# Substitutions in a minibinder against a DUF2147 domain-containing protein

The target is a bacterial DUF2147 domain-containing protein.

Target sequence: MYKQIFMTLIFSVFFGFISRAQQAAIIGKWKTPDKDIIEFYAEGAVFTARQISAETEKDKGNNNKIIAKELKLTAAKVFEGIVIDPKDNKTYHGRFTVNGADTELNLKVKWGILSFNETWTRVN

Starting binder sequence: PSPEYYYDRNKYIYLAEKAFNNPNITLDVDESELGDDDDYSDEEKDISALIFYLIGLIKWKKAQ

All structures and binding outcomes here are computed predictions, not measurements.

## Round 1: Y12V

Y12V makes a far better predicted binder than the starting design and becomes the running best. With Tyr12 in its first helix, the binder cannot be placed reliably on the target; with Val12 it can. The valine makes no consistent target contact at this stage, so the likely benefit is the removal of a bulky ring that hinders docking or the binder's own packing.

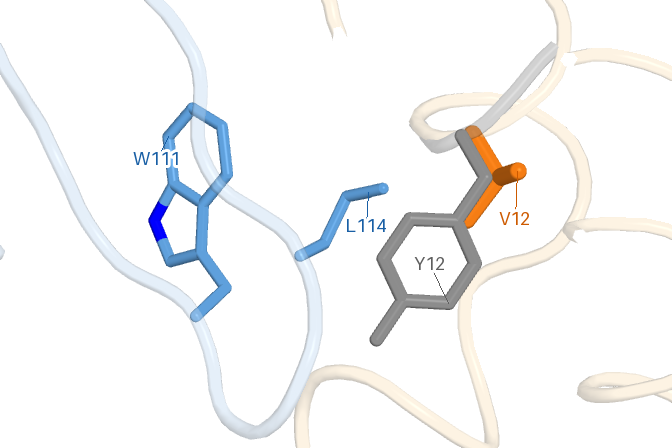
Y12V near target Trp111 and Leu114, with the old side chain in gray, the new one in orange and target residues in blue. The close-ups each come from a single predicted structure, whose polar contacts are dashed; the text goes by what most predictions agree on, which may be fewer bonds.

## Round 2: I55L

I55L, in the second helix, is inferior by the score and is dropped. Binder Ile55 grazes target Leu114, whereas leucine keeps no lasting contact, and the salt bridge from binder Glu33 to target Lys110 also disappears. The two side chains are equal in size, so branching may be what matters.

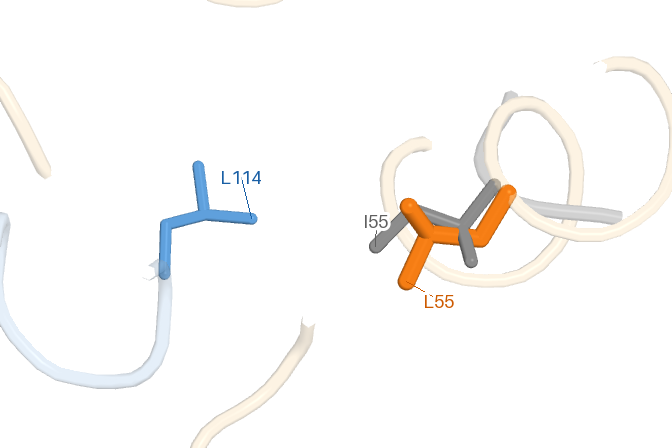
I55L beside target Leu114.

## Round 3: D28E

D28E scores about level with the running best, so the binder keeps Asp28. This residue lies in the binder's strand and forms a backbone hydrogen bond with target Ser115. Glutamate preserves that bond, as expected for an interaction between main-chain atoms.

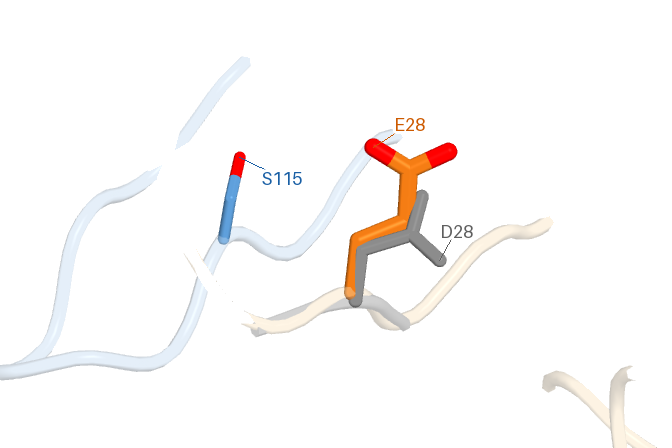
D28E beside target Ser115.

## Round 4: N24L

With N24L, the design is a better predicted binder and becomes the running best. In this binder loop, both asparagine and leucine rest against target Pro33 and share a backbone hydrogen bond with target Thr119. The partners are unchanged, but a nonpolar side chain plausibly suits the proline ring better than an amide does.

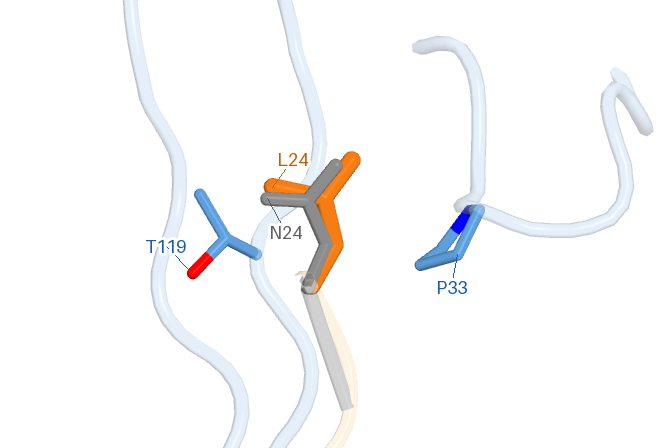
N24L with target Pro33 and Thr119.

## Round 5: I25K/T26N

The pair I25K/T26N gives a far poorer predicted binder and is discarded. In the running best's strand, Ile25 nestles against target Pro33, Phe116 and Glu118, while Thr26 hydrogen-bonds to target Asn117, both between backbones and through a side chain. The variant has no reliable placement. Burying a charge may be costly, as may losing two strand-favoring, beta-branched residues, but the effects cannot be separated.

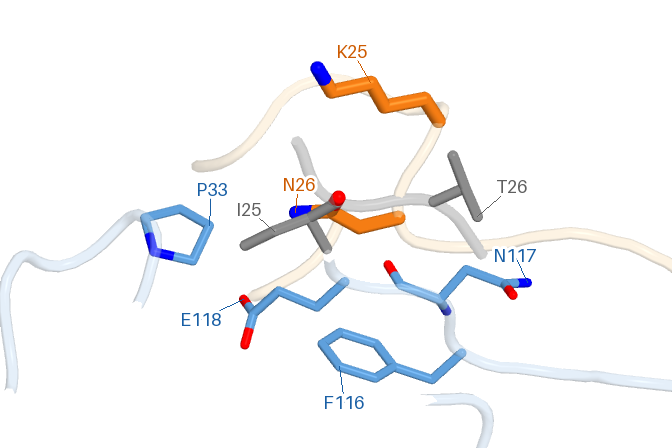
I25K/T26N with target Pro33, Phe116, Asn117 and Glu118.

## Round 6: K11F

By the score, K11F is inferior, and the first helix keeps Lys11. This lysine forms salt bridges with target Asp85 and Asp88, hydrogen-bonds to target Tyr92 and lies against target Trp111. Phenylalanine retains only the tryptophan contact, and the contacts of binder Tyr5, Tyr6 and Tyr7 rearrange. A ring can apparently replace lysine's hydrocarbon stem but not its charged tip.

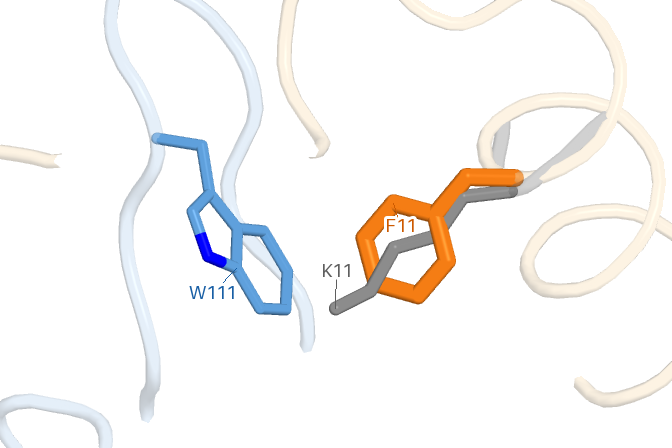
K11F near target Trp111, with the old binder laid onto the new pose.

## Round 7: L24G

L24G is a poorer predicted binder than the running best and is set aside. Glycine keeps the loop's backbone hydrogen bond with target Thr119 but has no side chain to cover target Pro33. The lost packing, perhaps with added loop flexibility, is the likely cost.

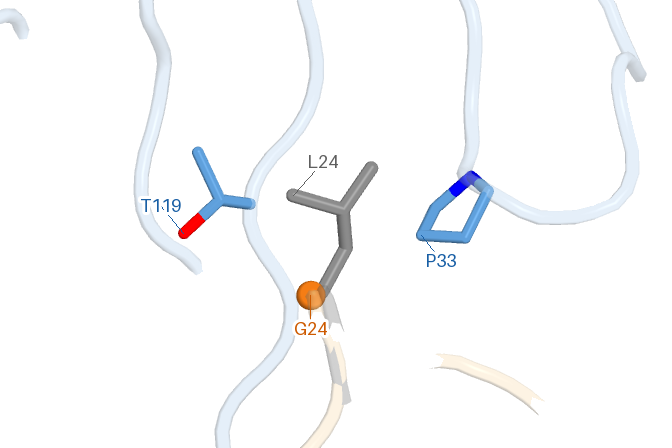
L24G with target Pro33 and Thr119.

## Round 8: L24N/T26S

L24N/T26S is a comparable predicted binder, and the running best stands. Binder Asn24 still meets target Pro33 and Thr119, and binder Ser26 reproduces threonine's hydrogen bonding to target Asn117. Since leucine outscores asparagine in round 4, serine may be offsetting the reversal, although the contacts do not show how.

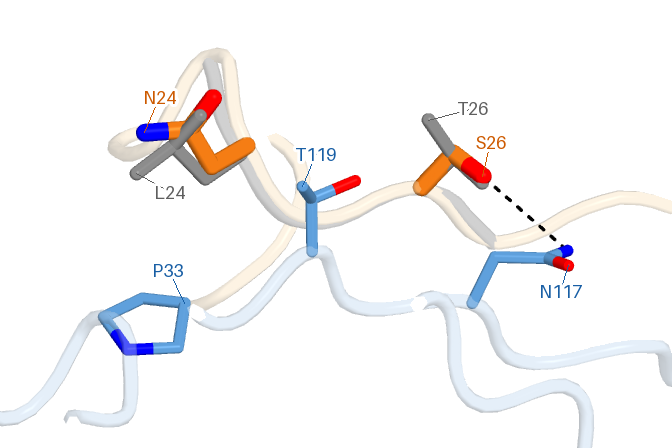
L24N/T26S with target Pro33, Asn117 and Thr119.

## Round 9: D8K/T26S

D8K/T26S is superior by the score, and both substitutions join the running best. In the first helix, Asp8 only brushes target Trp111, whereas Lys8 lies against it. Binder Ser26 keeps just the backbone hydrogen bond with target Asn117. Elsewhere, binder Tyr5 leaves target Gly112, and binder Tyr7 trades target Trp111 for a hydrogen bond to target Asp88 and packing with target Lys90.

Lysine's long, positively charged side chain plausibly suits an aromatic face better than a short carboxylate does. The substitutions arrive together, however, so the gain belongs to the pair.

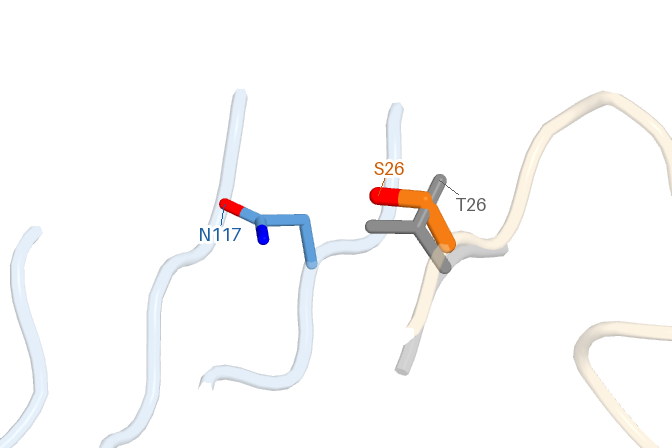
T26S beside target Asn117.

## Round 10: L15S

L15S yields a poorer predicted binder and is not kept. From the first helix, both leucine and serine reach target Phe116, but a small polar side chain probably covers that ring less well. New contacts from binder Lys11 to target Tyr92 and from binder Val29 to target Ile113 do not make up the difference.

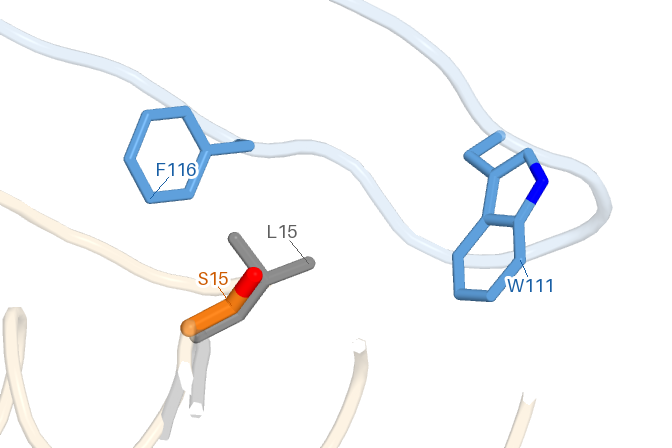
L15S near target Trp111 and Phe116.

## Round 11: L15R/N22I

L15R/N22I is far inferior by the score and is discarded. In the running best, Leu15 sits against target Phe116 and the loop residue Asn22 hydrogen-bonds to the backbone of target Pro33; the variant finds no dependable pose. Arginine brings charge to a nonpolar patch, and isoleucine's side chain cannot form hydrogen bonds. Either or both could be responsible.

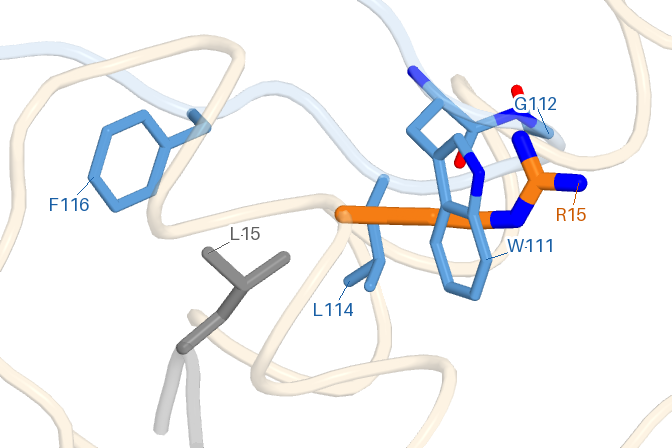
L15R near target Trp111, Gly112, Leu114 and Phe116, with the variant laid onto the earlier design's pose.

## Round 12: Y14F

Y14F leaves the score essentially unchanged, and the binder keeps Tyr14. This first-helix residue only skims target Lys87, and phenylalanine makes no persistent contact. The hydroxyl seems to contribute little here.

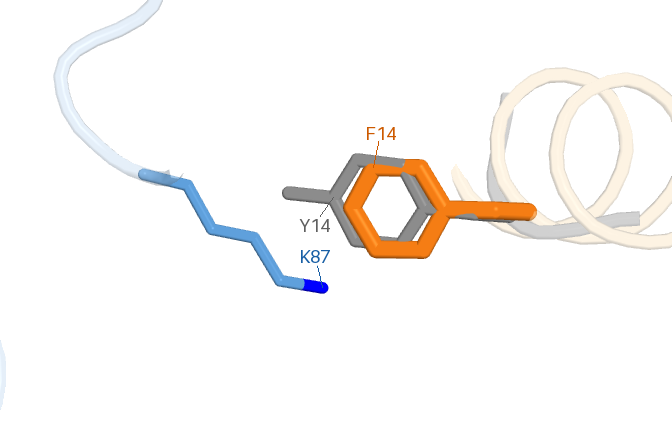
Y14F near target Lys87.

## Round 13: L27H

L27H produces a far poorer predicted binder and is rejected. Leu27 projects from the binder's strand onto target Leu114 and Phe116, and with histidine the complex is no longer modelled with confidence. A polar imidazole is probably ill suited to these nonpolar neighbors. This time the collapse traces to a single substitution.

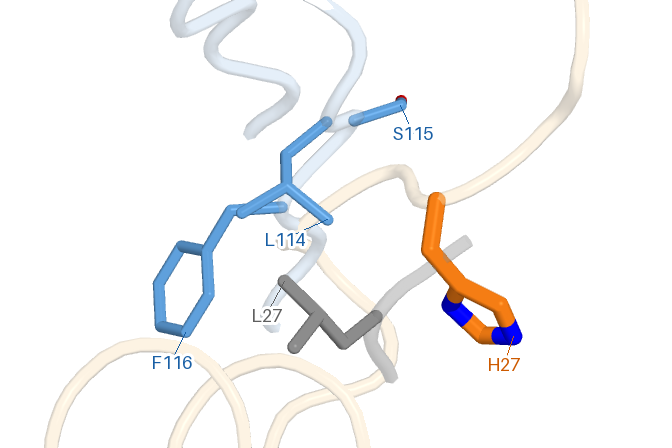
L27H near target Leu114, Ser115 and Phe116, with the variant laid onto the earlier design's pose.

## Round 14: D28M

D28M is about as good a predicted binder as the running best and is not carried forward. The backbone hydrogen bond with target Ser115 survives again, even with the charge removed. Side chains alternate faces along a strand, which may explain why binder position 28 is tolerant while its neighbor at 27 is sensitive.

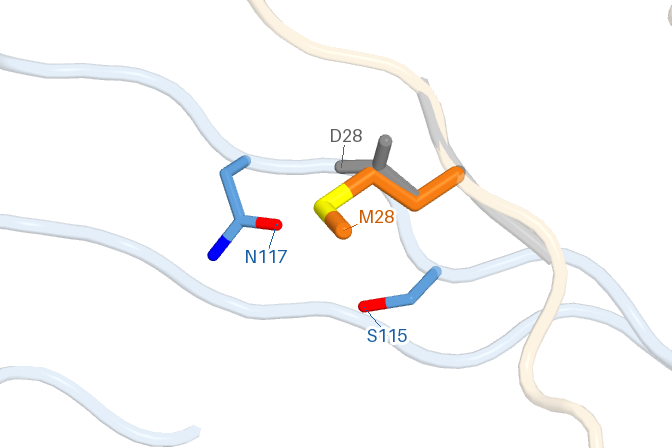
D28M with target Ser115 and Asn117.

## Round 15: S48I

S48I, in the second helix, is superior by the score and enters the running best. Binder Ser48 hardly reaches target Ile113, whereas isoleucine settles against it. The added nonpolar packing appears to outweigh the loss of the hydrogen bond between binder Tyr7 and target Asp88.

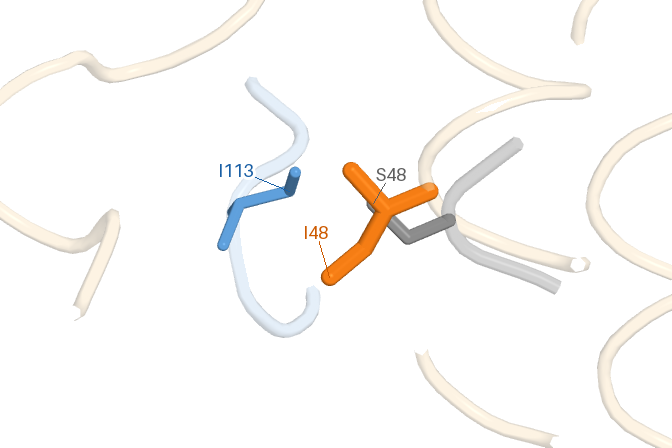
S48I beside target Ile113.

## Round 16: K18Y

With K18Y the design is a poorer predicted binder, so Lys18 stays in the first helix. Lysine forms a salt bridge with target Asp34. Tyrosine instead hydrogen-bonds to that aspartate and leans on both it and target Phe116, while binder Leu24 loses its packing with target Thr119. The new contacts seem not to repay the lost charge pair and loop packing.

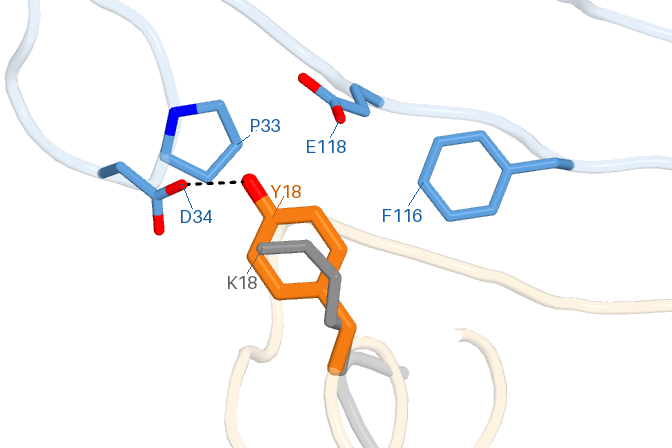
K18Y with target Pro33, Asp34, Phe116 and Glu118.

## Round 17: V29F

V29F, in the binder's strand, is inferior by the score and is dropped. Valine makes only glancing contact with target Ile113, whereas phenylalanine presses against it. Binder Asp30 and Glu33 also gain packing with target Ile113 and Gly112, respectively. These added contacts do not explain the decline, a reminder that more contact need not mean a better design.

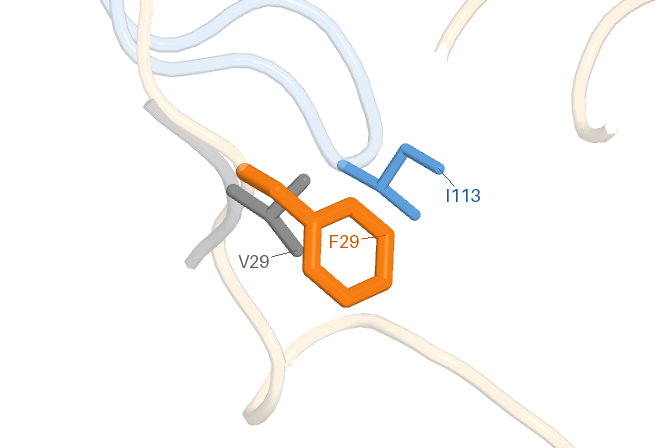
V29F beside target Ile113.

## Round 18: L27A

L27A gives a poorer predicted binder, and the strand keeps Leu27. Where leucine fits against target Leu114 and Phe116, alanine scarcely reaches them or target Ser115, and binder Ile51 loses target Leu114 too. Binder Tyr7 and Lys11 gain polar contacts with target Asp88, and binder Val29 gains packing with target Ile113, without rescuing the design. Taken with L27H, this suggests that the position needs both bulk and nonpolar character.

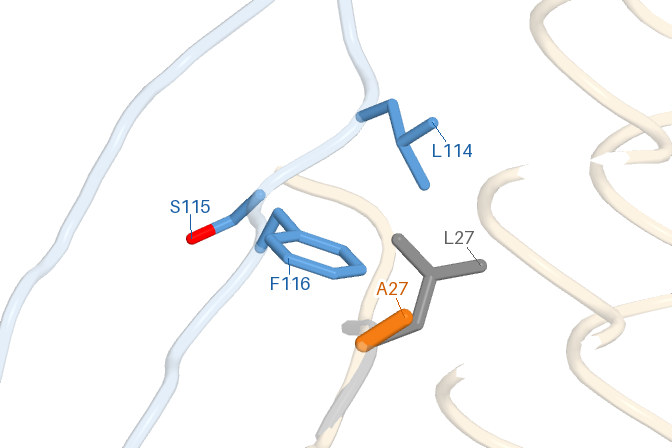
L27A with target Leu114, Ser115 and Phe116.

## Round 19: K11F/L24Q

K11F/L24Q is inferior by the score, leaving the running best unchanged. Binder Phe11 lies against target Tyr92 and Trp111 but lacks lysine's hydrogen bond to the tyrosine. Binder Gln24 keeps the contact with target Pro33 and the backbone bond with target Thr119, yet loses leucine's packing against that threonine. Binder Val29 gains packing with target Ile113. K11F is already unfavorable alone in round 6, so the share of L24Q is uncertain.

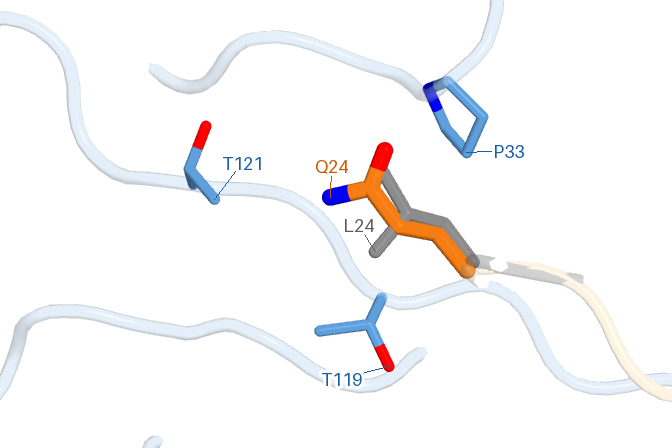
L24Q with target Pro33, Thr119 and Thr121.

## The final design: D8K/Y12V/N24L/T26S/S48I

The best design of the series carries D8K/Y12V/N24L/T26S/S48I. It is a far better predicted binder than the start, and its interface is modelled with confidence.

Final binder sequence: PSPEYYYKRNKVIYLAEKAFNNPLISLDVDESELGDDDDYSDEEKDIIALIFYLIGLIKWKKAQ

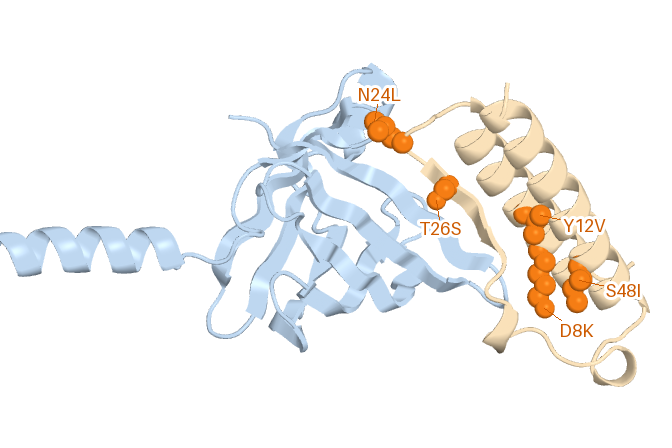
The whole final complex, with the target in pale blue, the binder in pale orange and the side chains that differ from the start as orange spheres.

## What this target wants from a binder

The predictions favor a binder that pairs its backbone with a target strand. Binder residues 24, 26, 28 and 30 hydrogen-bond to the main chain of target Thr119, Asn117, Ser115 and Ile113, respectively. Along this stretch, position 26 accepts serine or threonine, and position 28 accepts aspartate, glutamate or methionine.

Around that pairing, they favor nonpolar side chains of suitable size. Binder Leu24 and Ile25 cover target Pro33; binder Leu15, Ile25 and Leu27 surround target Phe116; binder Leu27 and Ile51 meet target Leu114; and binder Ile48 and Ile51 meet target Ile113. At binder position 12, valine is strongly preferred to tyrosine, and in the final model it joins binder Lys8 and Lys11 against target Trp111. Lysine is preferred to the aromatics tried at binder position 11, where it hydrogen-bonds to target Tyr92, and at 18, where it pairs with target Asp34.

The predictions disfavor shrinking the binder's leucines at 15, 24 or 27, enlarging Val29 to phenylalanine and exchanging Ile55 for leucine. The largest losses all involve a charged or bulky polar side chain facing target Phe116, at binder position 15, 25 or 27, although only L27H shows this in isolation.